Biochemist: A phenylalanine among aliphatic side chains, with acidic residues nearby, marks this site on PqqD, the peptide chaperone of pyrroloquinoline quinone biosynthesis from Paracoccus. The binder is an antibody Fv.

The target sequence is: MTDAQTLKLDPHAVPWLPRGVRLAEDKVRGMRVLLGPERAMQLDEVGDAILTSLDGRRSVAQIAGDLGARFGAPPAEVLPDVSEFLSGLIERRLVFTTPDKPWT

The starting binder is: VH: EVQLVQSGAEVKKPGESLKISCKGSGYDYEEIFLAWVRQMPGKGLEWMGMIDVTDSNTRYSPSFQGQVTISADKSITTAYLQWSSLKASDTAMYYCARVTIFIGYSLDYWGQGTLVTVSS VL: DIVMTQTPLSSPVTLGQPASISCRSSQSLVRFLGTSYLSWLQQRPGQPPRLLIYKASNRASGVPDRFSGSGAGTDFTLKISRVEAEDVGVYYCMQFRNWTATFGGGTKVEIK

Computed backbone of the complex, before any changes:
Amino acid sequence: MTDAQTLKLDPHAVPWLPRGVRLAEDKVRGMRVLLGPERAMQLDEVGDAILTSLDGRRSVAQIAGDLGARFGAPPAEVLPDVSEFLSGLIERRLVFTTPDKPWT
Amino acid sequence: EVQLVQSGAEVKKPGESLKISCKGSGYDYEEIFLAWVRQMPGKGLEWMGMIDVTDSNTRYSPSFQGQVTISADKSITTAYLQWSSLKASDTAMYYCARVTIFIGYSLDYWGQGTLVTVSS
Amino acid sequence: DIVMTQTPLSSPVTLGQPASISCRSSQSLVRFLGTSYLSWLQQRPGQPPRLLIYKASNRASGVPDRFSGSGAGTDFTLKISRVEAEDVGVYYCMQFRNWTATFGGGTKVEIK
């Protein structure tokens, strides 16, 4: 039986970190963080791997495929994880996608 | 040390409104995510939803969507759980807990609980 | 929604003997790096829950080493190597995949 899964993010969208949002090392606590204008968020290994892959050029699907290849996981298992993680950050305006505003 | 202090016990009648609170302090990071968890008398734990106190982004469990309102006031690091019209079946203990999304998606600190009793 | 099923519902145990609690999820809790996003909580009588285990096998701060978690994917186990009187309570597994959590039904550990 095929599970019908609805991806929360267009797999062809290109995710990127907007101005004022960056990855950093919190050396005091020995962890990776996502720094935004008015917040910092701790990252686990999954979140760090996904966000480190954002380059403004690859789509969500390409990132999932590349992560799958790098970590020995099937792209079909990685894509939902990447989509779900990024959608939460898009809601918080910590990740943007292209196309997002096809015209300004 | 992280502490979550909840508002006191409530005794209400069906149809009344209620807003209970969870105030956090002692955070070692600016990120503040709080969840509400219901425990009906003699029953297990039920996830109600969570809120990012910083920007009020809120996620509800499907079972509680439309049944309660979760809100926050970031100036006092407080989350709220409210009902517009209580039912007897809302009688339960309500816990808040800190969500630590980035160290394994767990609930590492818990409030003391707020007992809500709804009866005629 | 991911359904979490715990067994047994009740685990009466003699002081000093081991206890073992099983938790099953309806979907894999593993992420592509191999981490299973499964937690164990303890609720002593009359107290709020507390975190025991996160990421399936990591003990939270202050949790004695007689508690251990194991398993991956859909099948997880919490073990108490030598049950003490203070371990009486209800134990819950919890998944927190995809920004929404669900709990197992709980397992009551009691001294017989």
């Amino acid at each position: 039986m095929t599970d019908a899964q609805t991806l929360k993010l267009d797999p062809h969208a290109v995710p990127w970190l907007p101005r004022g949002v960056r990855l950093a090392e919190d050396k005091v606590r020995g962890m990776r963080v996502l720094l935004g204008p008015e917040r910092a968020m701790q990252l686990d290994e999954v979140g760090d791997a996904i966000l480190t892959s954002l380059d403004g050029r690859r789509s969500v699907a390409q990132i999932a495929g590349d992560l799958g290849a790098r970590f020995g996981a099937p792209p079909a298992e990685v894509l939902p994880d990447v989509s779900e993680f990024l959608s939460g950050l898009i809601e918080r305006r910590l990740v943007f996608t292209t196309p997002d505003k096809p015209w300004t | 040390e992280v502490q979550l202090v909840q508002s006191g016990a409530e005794v209400k009648k069906p149809g009344e409104s209620l807003k209970i609170s969870c105030k956090g302090s002692g955070y070692d990071y600016e990120e503040i995510f709080l969840a509400w968890v219901r425990q009906m008398p003699g029953k297990g734990l039920e996830w109600m939803g969570m809120i990012d106190v910083t920007d009020s982004n809120t996620r509800y469990s499907p079972s509680f969507q439309g049944q309660v309102t979760i809100s926050a006031d970031k100036s006092i690091t407080t989350a709220y759980l409210q009902w517009s019209s209580l039912k007897a079946s809302d009688t339960a203990m309500y816990y808040c807990a800190r969500v630590t999304i980035f160290i394994g998606y767990s609930l590492d600190y818990w409030g003391q609980g707020t007992l809500v009793t709804v009866s005629s | 929604d991911i359904v979490m099923t715990q067994t047994p519902l009740s685990s009466p145990v003699t002081l000093g003997q081991p206890a073992s609690i099983s938790c099953r999820s309806s979907q894999s809790l593993v992420r592509f790096l191999g981490t299973s996003y499964l937690s164990w909580l303890q609720q002593r009588p009359g107290q709020p829950p507390r975190l025991l285990i996160y990421k399936a096998s990591n003990r939270a701060s202050g949790v004695p080493d007689r508690f251990s978690g194991s398993g991956a994917g859909t099948d997880f186990t919490l073990k108490i190597s030598r049950v003490e009187a203070e371990d009486v309570g209800v134990y819950y597994c919890m998944q927190f995949r995809n920004w929404t959590a669900t709990f197992g039904g709980g397992t009551k550990v009691e001294i017989k």

Structural biologist: Every structure and binding outcome here is a computational prediction, not a measurement. H: and L: mark the binder's heavy and light chains, and target residues have no prefix. Numbering runs sequentially along each chain.

Biochemist: Tell me if the first edit, H:Thr54Met, compromises binding.

Structural biologist: No, predicted binding is intact. Threonine and methionine at this CDR-H2 position both rest against Arg39, so the longer side chain seems to add little. The starting design stays.

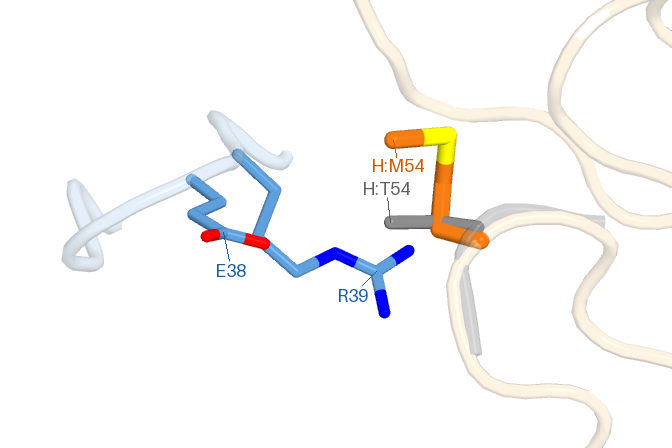
H:Thr54Met beside Glu38 and Arg39, with the old side chain gray, the new one orange and target residues blue. Dashes in these pictures mark polar contacts in a single prediction; some don't hold up in repeat predictions, and the text doesn't count them.

Biochemist: Is binding lower or higher after L:Leu33Asn with L:Trp99Asn?

Structural biologist: Much higher, in the prediction. In CDR-L1, leucine touches Glu45, Val46 and Phe71, while asparagine keeps only Phe71. In CDR-L3, tryptophan lies against Glu84 and Gly88 and hydrogen-bonds to the Glu84 backbone; its replacement simply hydrogen-bonds to Glu84. Small polar groups may suit these acidic surroundings, but neither edit can take the credit alone. Both carry forward.

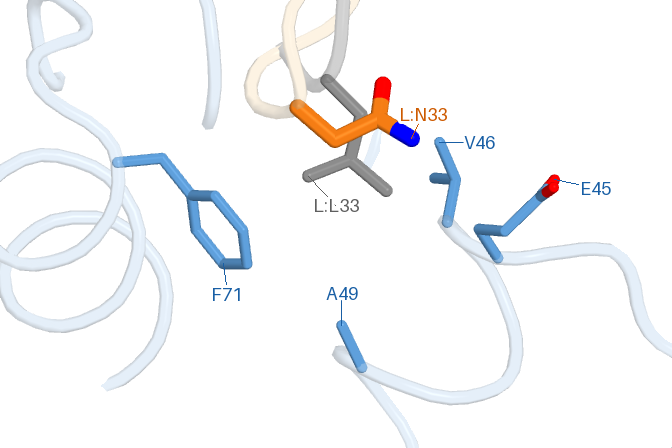
L:Leu33Asn with Glu45, Val46, Ala49 and Phe71.

Biochemist: Can you tell me whether L:Arg31His improves or worsens binding?

Structural biologist: It worsens predicted binding. This CDR-L1 arginine touches Val46 and forms a salt bridge with Asp81. Histidine, shorter and mostly uncharged, merely leans on Asp81, so the lost charge pair is the likely cost. Arginine stays.

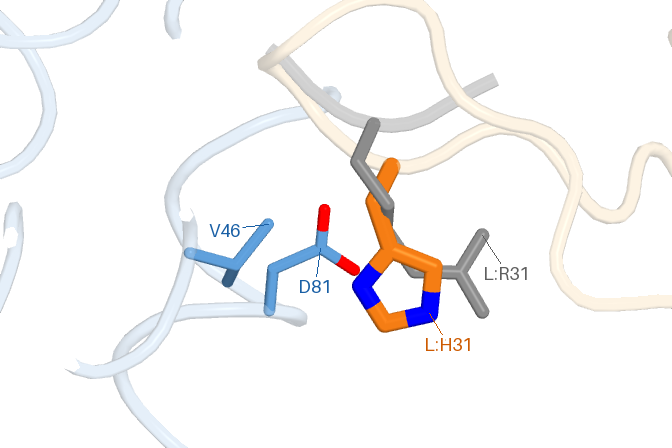
L:Arg31His with Val46 and Asp81.

Biochemist: Does H:Asp28Ser compromise binding?

Structural biologist: No, modelled binding holds. The CDR-H1 aspartate hydrogen-bonds to Arg29 through its backbone, and serine also bonds to Arg29, suggesting that the charge is dispensable. The edit is not kept.

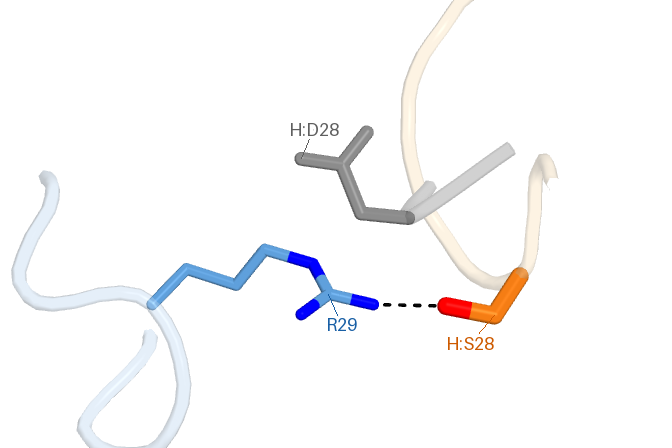
H:Asp28Ser near Arg29, with the old binder laid onto the new pose.

Biochemist: Is binding lower or higher after L:Thr100Leu?

Structural biologist: Neither; it is predicted to be essentially the same. This CDR-L3 position makes no consistent contact with the target as either residue, and threonine remains.

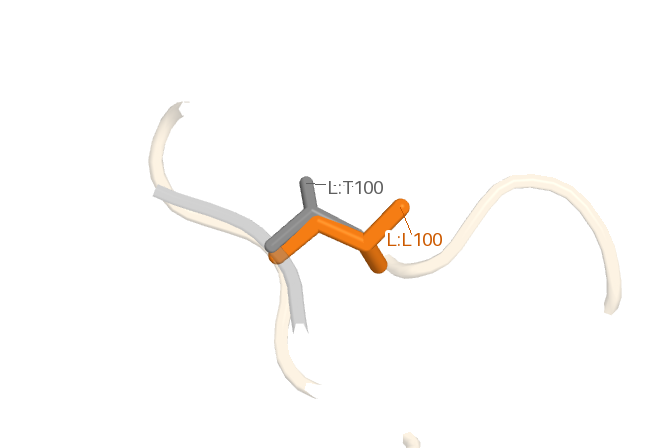
L:Thr100Leu, with no target residue close enough to draw.

Biochemist: Does L:Asn33Tyr improve or worsen binding?

Structural biologist: It worsens computed binding sharply. Tyrosine keeps asparagine's contact with Phe71 and also presses against Glu45, while in the heavy chain H:Asp55 and H:Asn57 lose contacts with Arg92. The large ring may fit poorly here and shift the wider interface. Asparagine stays.

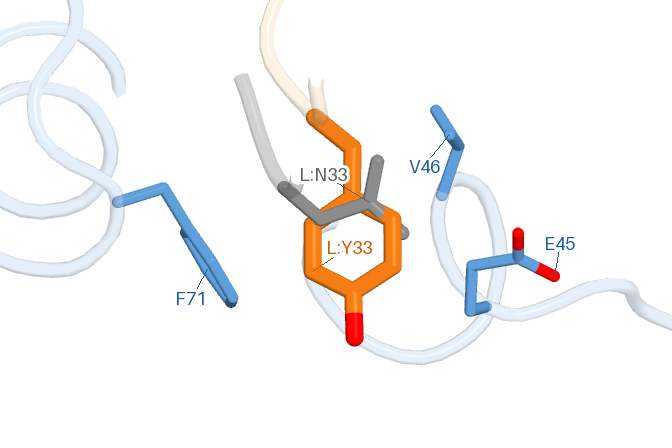
L:Asn33Tyr with Glu45, Val46 and Phe71.

Biochemist: Tell me if L:Arg97Tyr compromises binding.

Structural biologist: Yes, predicted binding suffers. The CDR-L3 arginine forms a salt bridge with Asp81, whereas tyrosine lies against Glu84. A neutral ring apparently cannot replace a positive charge facing this acidic helix, even though L:Asn98 gains a hydrogen bond to Lys8. The edit is dropped.

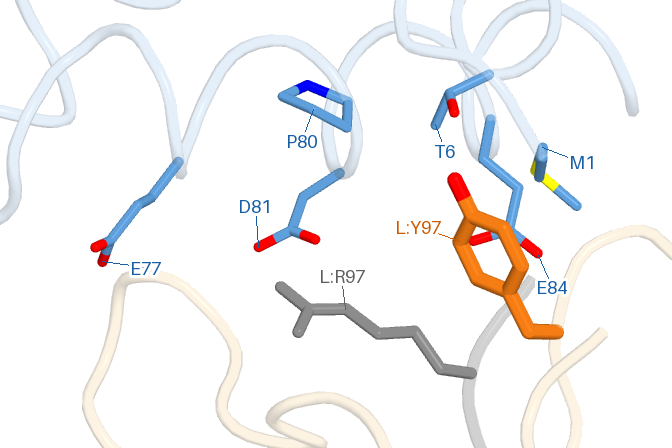
L:Arg97Tyr with Pro80, Asp81 and Glu84 among the target residues shown.

Biochemist: Is binding lower or higher after H:Asn57Gln with L:Arg31Val?

Structural biologist: Lower, as modelled, and the binder sits differently. The CDR-H2 asparagine hydrogen-bonds to Glu91 and touches Arg92, the arginine engages Val46 and Asp81, and neither replacement holds a steady contact. The earlier histidine result makes losing L:Arg31 a plausible cause, but this round cannot separate the edits. Neither is kept.

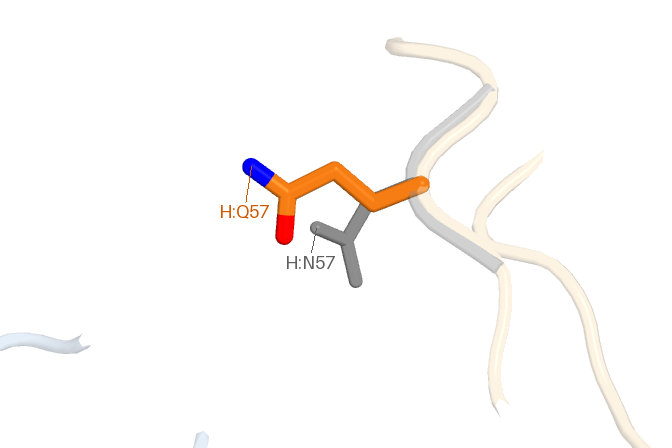
H:Asn57Gln, with the old binder laid onto the new pose and no target residue close enough to draw.

Biochemist: Can you tell me whether H:Arg59Tyr with L:Phe32Val improves or worsens binding?

Structural biologist: The pair greatly worsens predicted binding. L:Phe32, in CDR-L1, nestles among Val46, Ala49, Ile50, Leu67, Phe71 and Val78. Valine gains a backbone hydrogen bond to Asp81 but no longer reaches Ala49, Ile50 or Phe71, probably leaving this hydrophobic patch underfilled. In CDR-H2, tyrosine trades arginine's salt bridge with Glu91 for hydrogen bonds to Glu91 and Arg92. Either edit could contribute, and both are dropped.

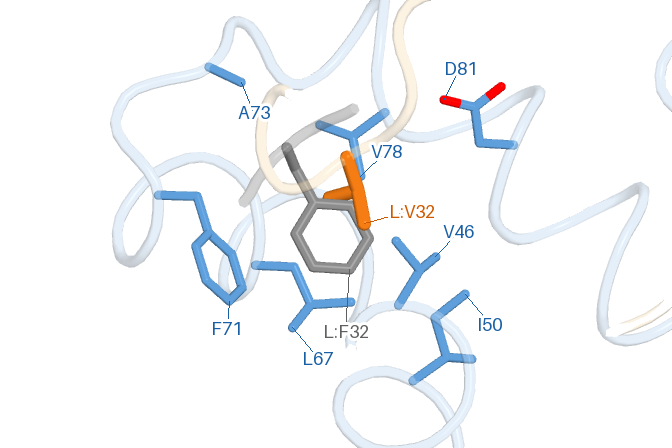
L:Phe32Val with Val46, Ile50, Leu67, Phe71, Val78 and Asp81.

Biochemist: Do L:Tyr37Asn and L:Asn98Gly together compromise binding?

Structural biologist: No, binding is expected to be intact. In CDR-L1, tyrosine's hydrogen bond to Asp44 dwindles to a glancing contact, and in CDR-L3 glycine hardly reaches Glu84, where asparagine rests. A new salt bridge from L:Arg31 to Asp44 may compensate. The best design so far is unchanged.

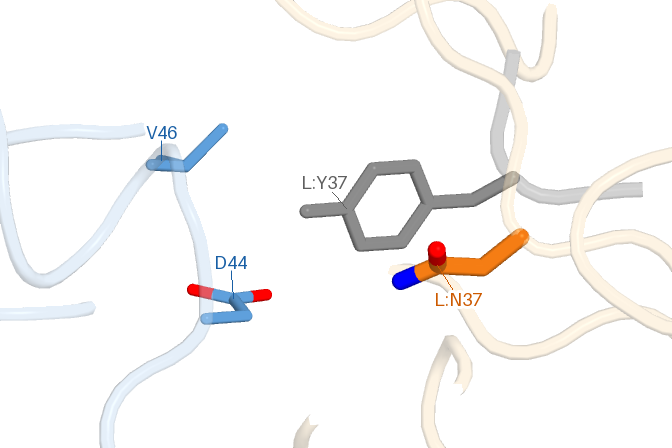
L:Tyr37Asn with Asp44 and Val46.

Biochemist: Is binding lower or higher after L:Val30Gln?

Structural biologist: Higher, by prediction. Neither valine nor glutamine at this CDR-L1 position consistently touches the target, so the contacts don't explain the gain. The edit joins the best design so far.

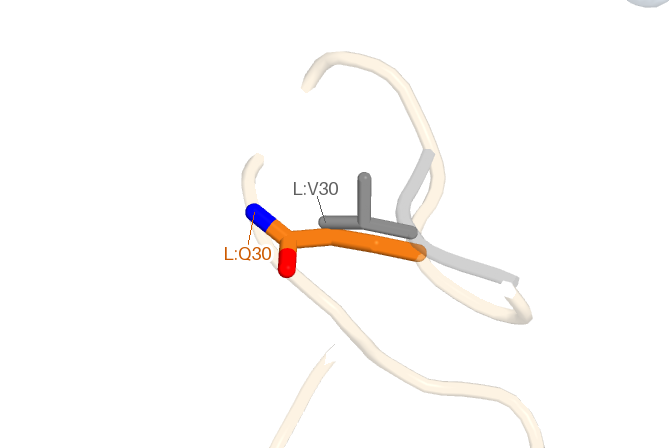
L:Val30Gln, with no target residue near enough to show.

Biochemist: Does L:Phe32Leu with L:Asn99Leu improve or worsen binding?

Structural biologist: It makes modelled binding far worse. L:Leu32 stays in the hydrophobic patch and adds a backbone hydrogen bond to Asp81, but loses the ring's contacts with Ala49 and Leu67. L:Leu99 gives up the hydrogen bond to Glu84, only grazing that residue and Glu91. Poorer filling of the patch is again a suspect, though the lost polar contact may matter too. Neither edit is kept.

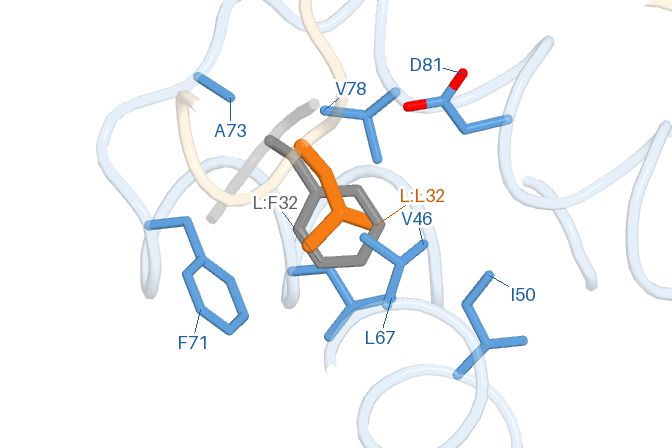
L:Phe32Leu with Val46, Ile50, Leu67, Phe71, Val78 and Asp81.

Biochemist: Tell me if H:Asp55Tyr with L:Asn33Asp compromises binding.

Structural biologist: Yes, computed binding is weaker. In CDR-H2, aspartate forms salt bridges with Arg39 and Arg92, while tyrosine only lies against them. L:Asp33 retains the Phe71 contact and adds Val46, but brings a negative charge close to Glu45. Lost attraction, new repulsion or both could be responsible, and both edits are discarded.

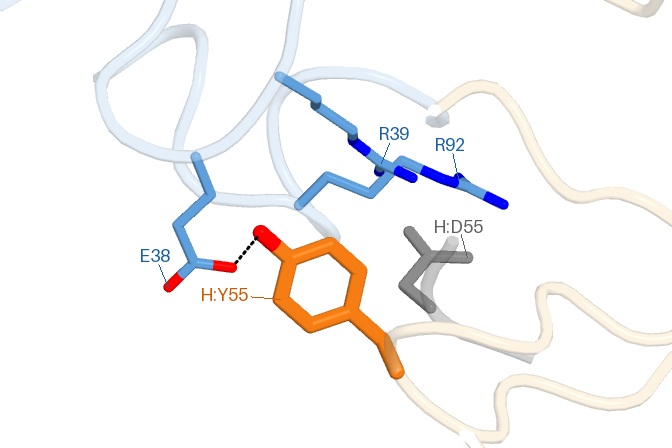
H:Asp55Tyr with Glu38, Arg39 and Arg92.

Biochemist: Is binding lower or higher after H:Phe102Tyr?

Structural biologist: Neither; the prediction is about the same. Either ring at this CDR-H3 position sits against Met31 and Gln42, and the added hydroxyl seems to find no partner on the target. Phenylalanine stays.

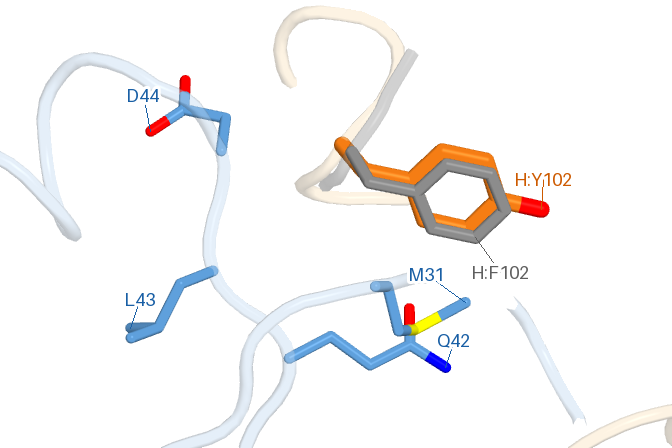
H:Phe102Tyr with Met31, Gln42, Leu43 and Asp44.

Biochemist: Can you tell me whether L:Tyr37Lys improves or worsens binding?

Structural biologist: It improves predicted binding. Tyrosine's hydrogen bond to Asp44 gives way to a salt bridge from lysine to Glu84. L:Arg31 also gains a salt bridge with Asp44, and L:Arg97 with Glu84. Since the round with asparagine here shows no gain, the positive charge probably matters more than removing the ring. Lysine carries forward.

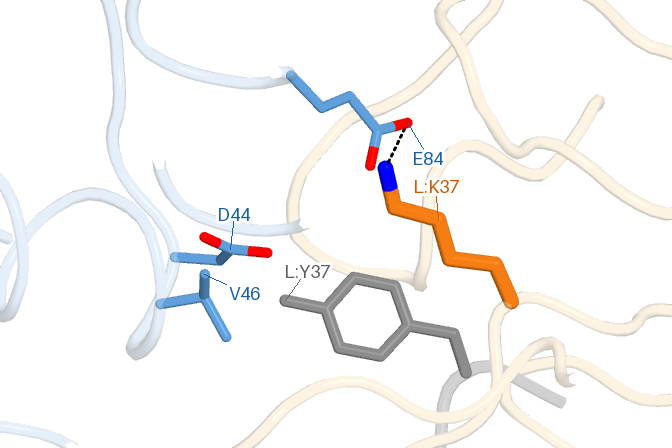
L:Tyr37Lys with Asp44, Val46 and Glu84.

Biochemist: Does H:Tyr29Asn with H:Asn57His compromise binding?

Structural biologist: No, modelled binding is preserved. In CDR-H1, asparagine loses tyrosine's contacts with Arg29 and Gln42. H:His57 keeps the hydrogen bond to Glu91 and still touches Arg92, though without bonding to it. New contacts with Gln42 from H:Glu31 and H:Ile101 may offset the losses. Neither edit is adopted.

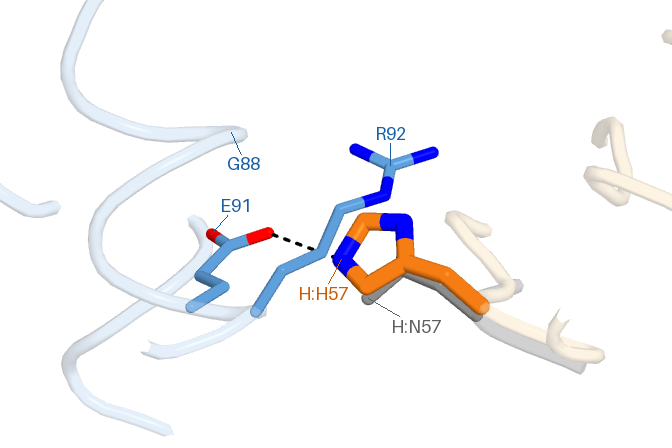
H:Asn57His with Gly88, Glu91 and Arg92.

Biochemist: Is binding lower or higher after L:Asn99Tyr?

Structural biologist: Essentially the same, as computed. Tyrosine keeps the hydrogen bond to the Glu84 backbone, adds another to the Phe85 backbone and lies along Glu84 and Gly88. Meanwhile H:Asp55 and H:Asn57 lose polar contacts with Arg92, perhaps cancelling any benefit. A ring seems tolerable here, but asparagine stays.

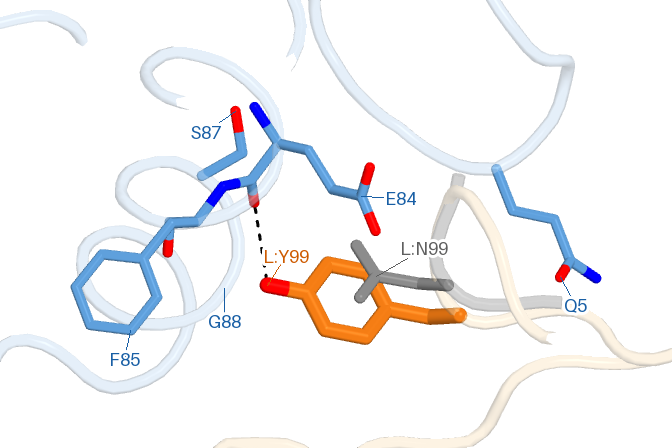
L:Asn99Tyr with Gln5, Glu84, Phe85, Ser87 and Gly88.

Biochemist: Does H:Arg59Thr improve or worsen binding?

Structural biologist: Neither; it looks neutral in the prediction. Arginine forms a salt bridge with Glu91 and hydrogen-bonds to the Gln5 backbone, while threonine makes no lasting contact. Those interactions apparently contribute little, which also points toward L:Phe32Val in the earlier round with H:Arg59Tyr, although tyrosine could carry its own cost. The edit is not kept.

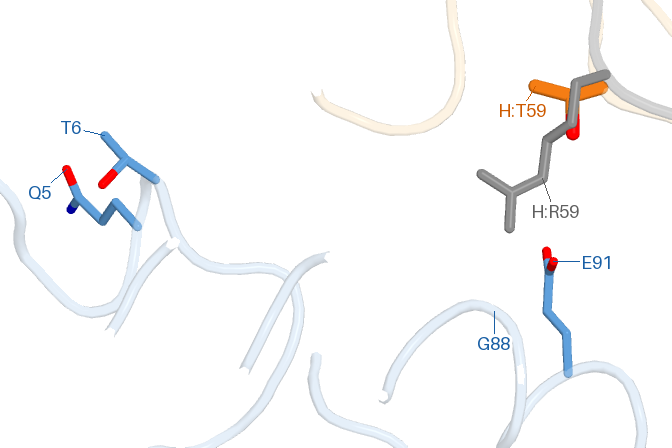
H:Arg59Thr with Gln5, Thr6, Gly88 and Glu91.

Biochemist: Which variant ranks highest overall?

Structural biologist: The one carrying L:Val30Gln, L:Leu33Asn, L:Tyr37Lys and L:Trp99Asn, with the heavy chain unchanged. It is predicted to bind far better than the start, and its interface is modelled with confidence.

Its sequence is: VH: EVQLVQSGAEVKKPGESLKISCKGSGYDYEEIFLAWVRQMPGKGLEWMGMIDVTDSNTRYSPSFQGQVTISADKSITTAYLQWSSLKASDTAMYYCARVTIFIGYSLDYWGQGTLVTVSS VL: DIVMTQTPLSSPVTLGQPASISCRSSQSLQRFNGTSKLSWLQQRPGQPPRLLIYKASNRASGVPDRFSGSGAGTDFTLKISRVEAEDVGVYYCMQFRNNTATFGGGTKVEIK

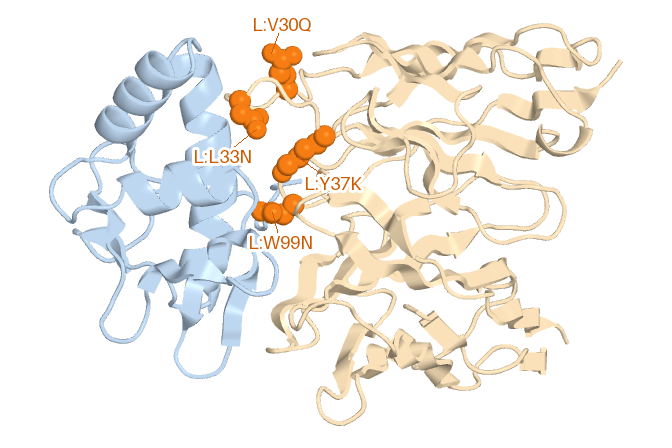
The whole final complex, with the target pale blue, the binder pale orange and side chains that differ from the start as orange spheres.

Biochemist: So what does this target want from a binder?

Structural biologist: The predictions favor a large aromatic side chain at L:32, filling the hydrophobic patch around Val46, Leu67 and Phe71, though the smaller replacements appear only in paired edits. They favor positive charges at L:31, L:37 and L:97, facing Asp44, Asp81 and Glu84, and a small, neutral polar residue at L:33 beside Glu45. Glutamine is preferred to valine at L:30 for no visible reason, and L:99 accepts asparagine or tyrosine, both able to hydrogen-bond to Glu84.

On the heavy chain, H:Glu31, H:Asp52 and H:Asp55 meet the basic patch of Arg39 and Arg92, though no round isolates their worth. H:28, H:54, H:59 and H:102 each tolerate the single edit tried there.

The predictions argue against removing the positive charge at L:31 or L:97 and against a bulky ring at L:33. With less certainty, they also disfavor shrinking L:Phe32, placing an acid beside Glu45 and giving up the acid at H:55.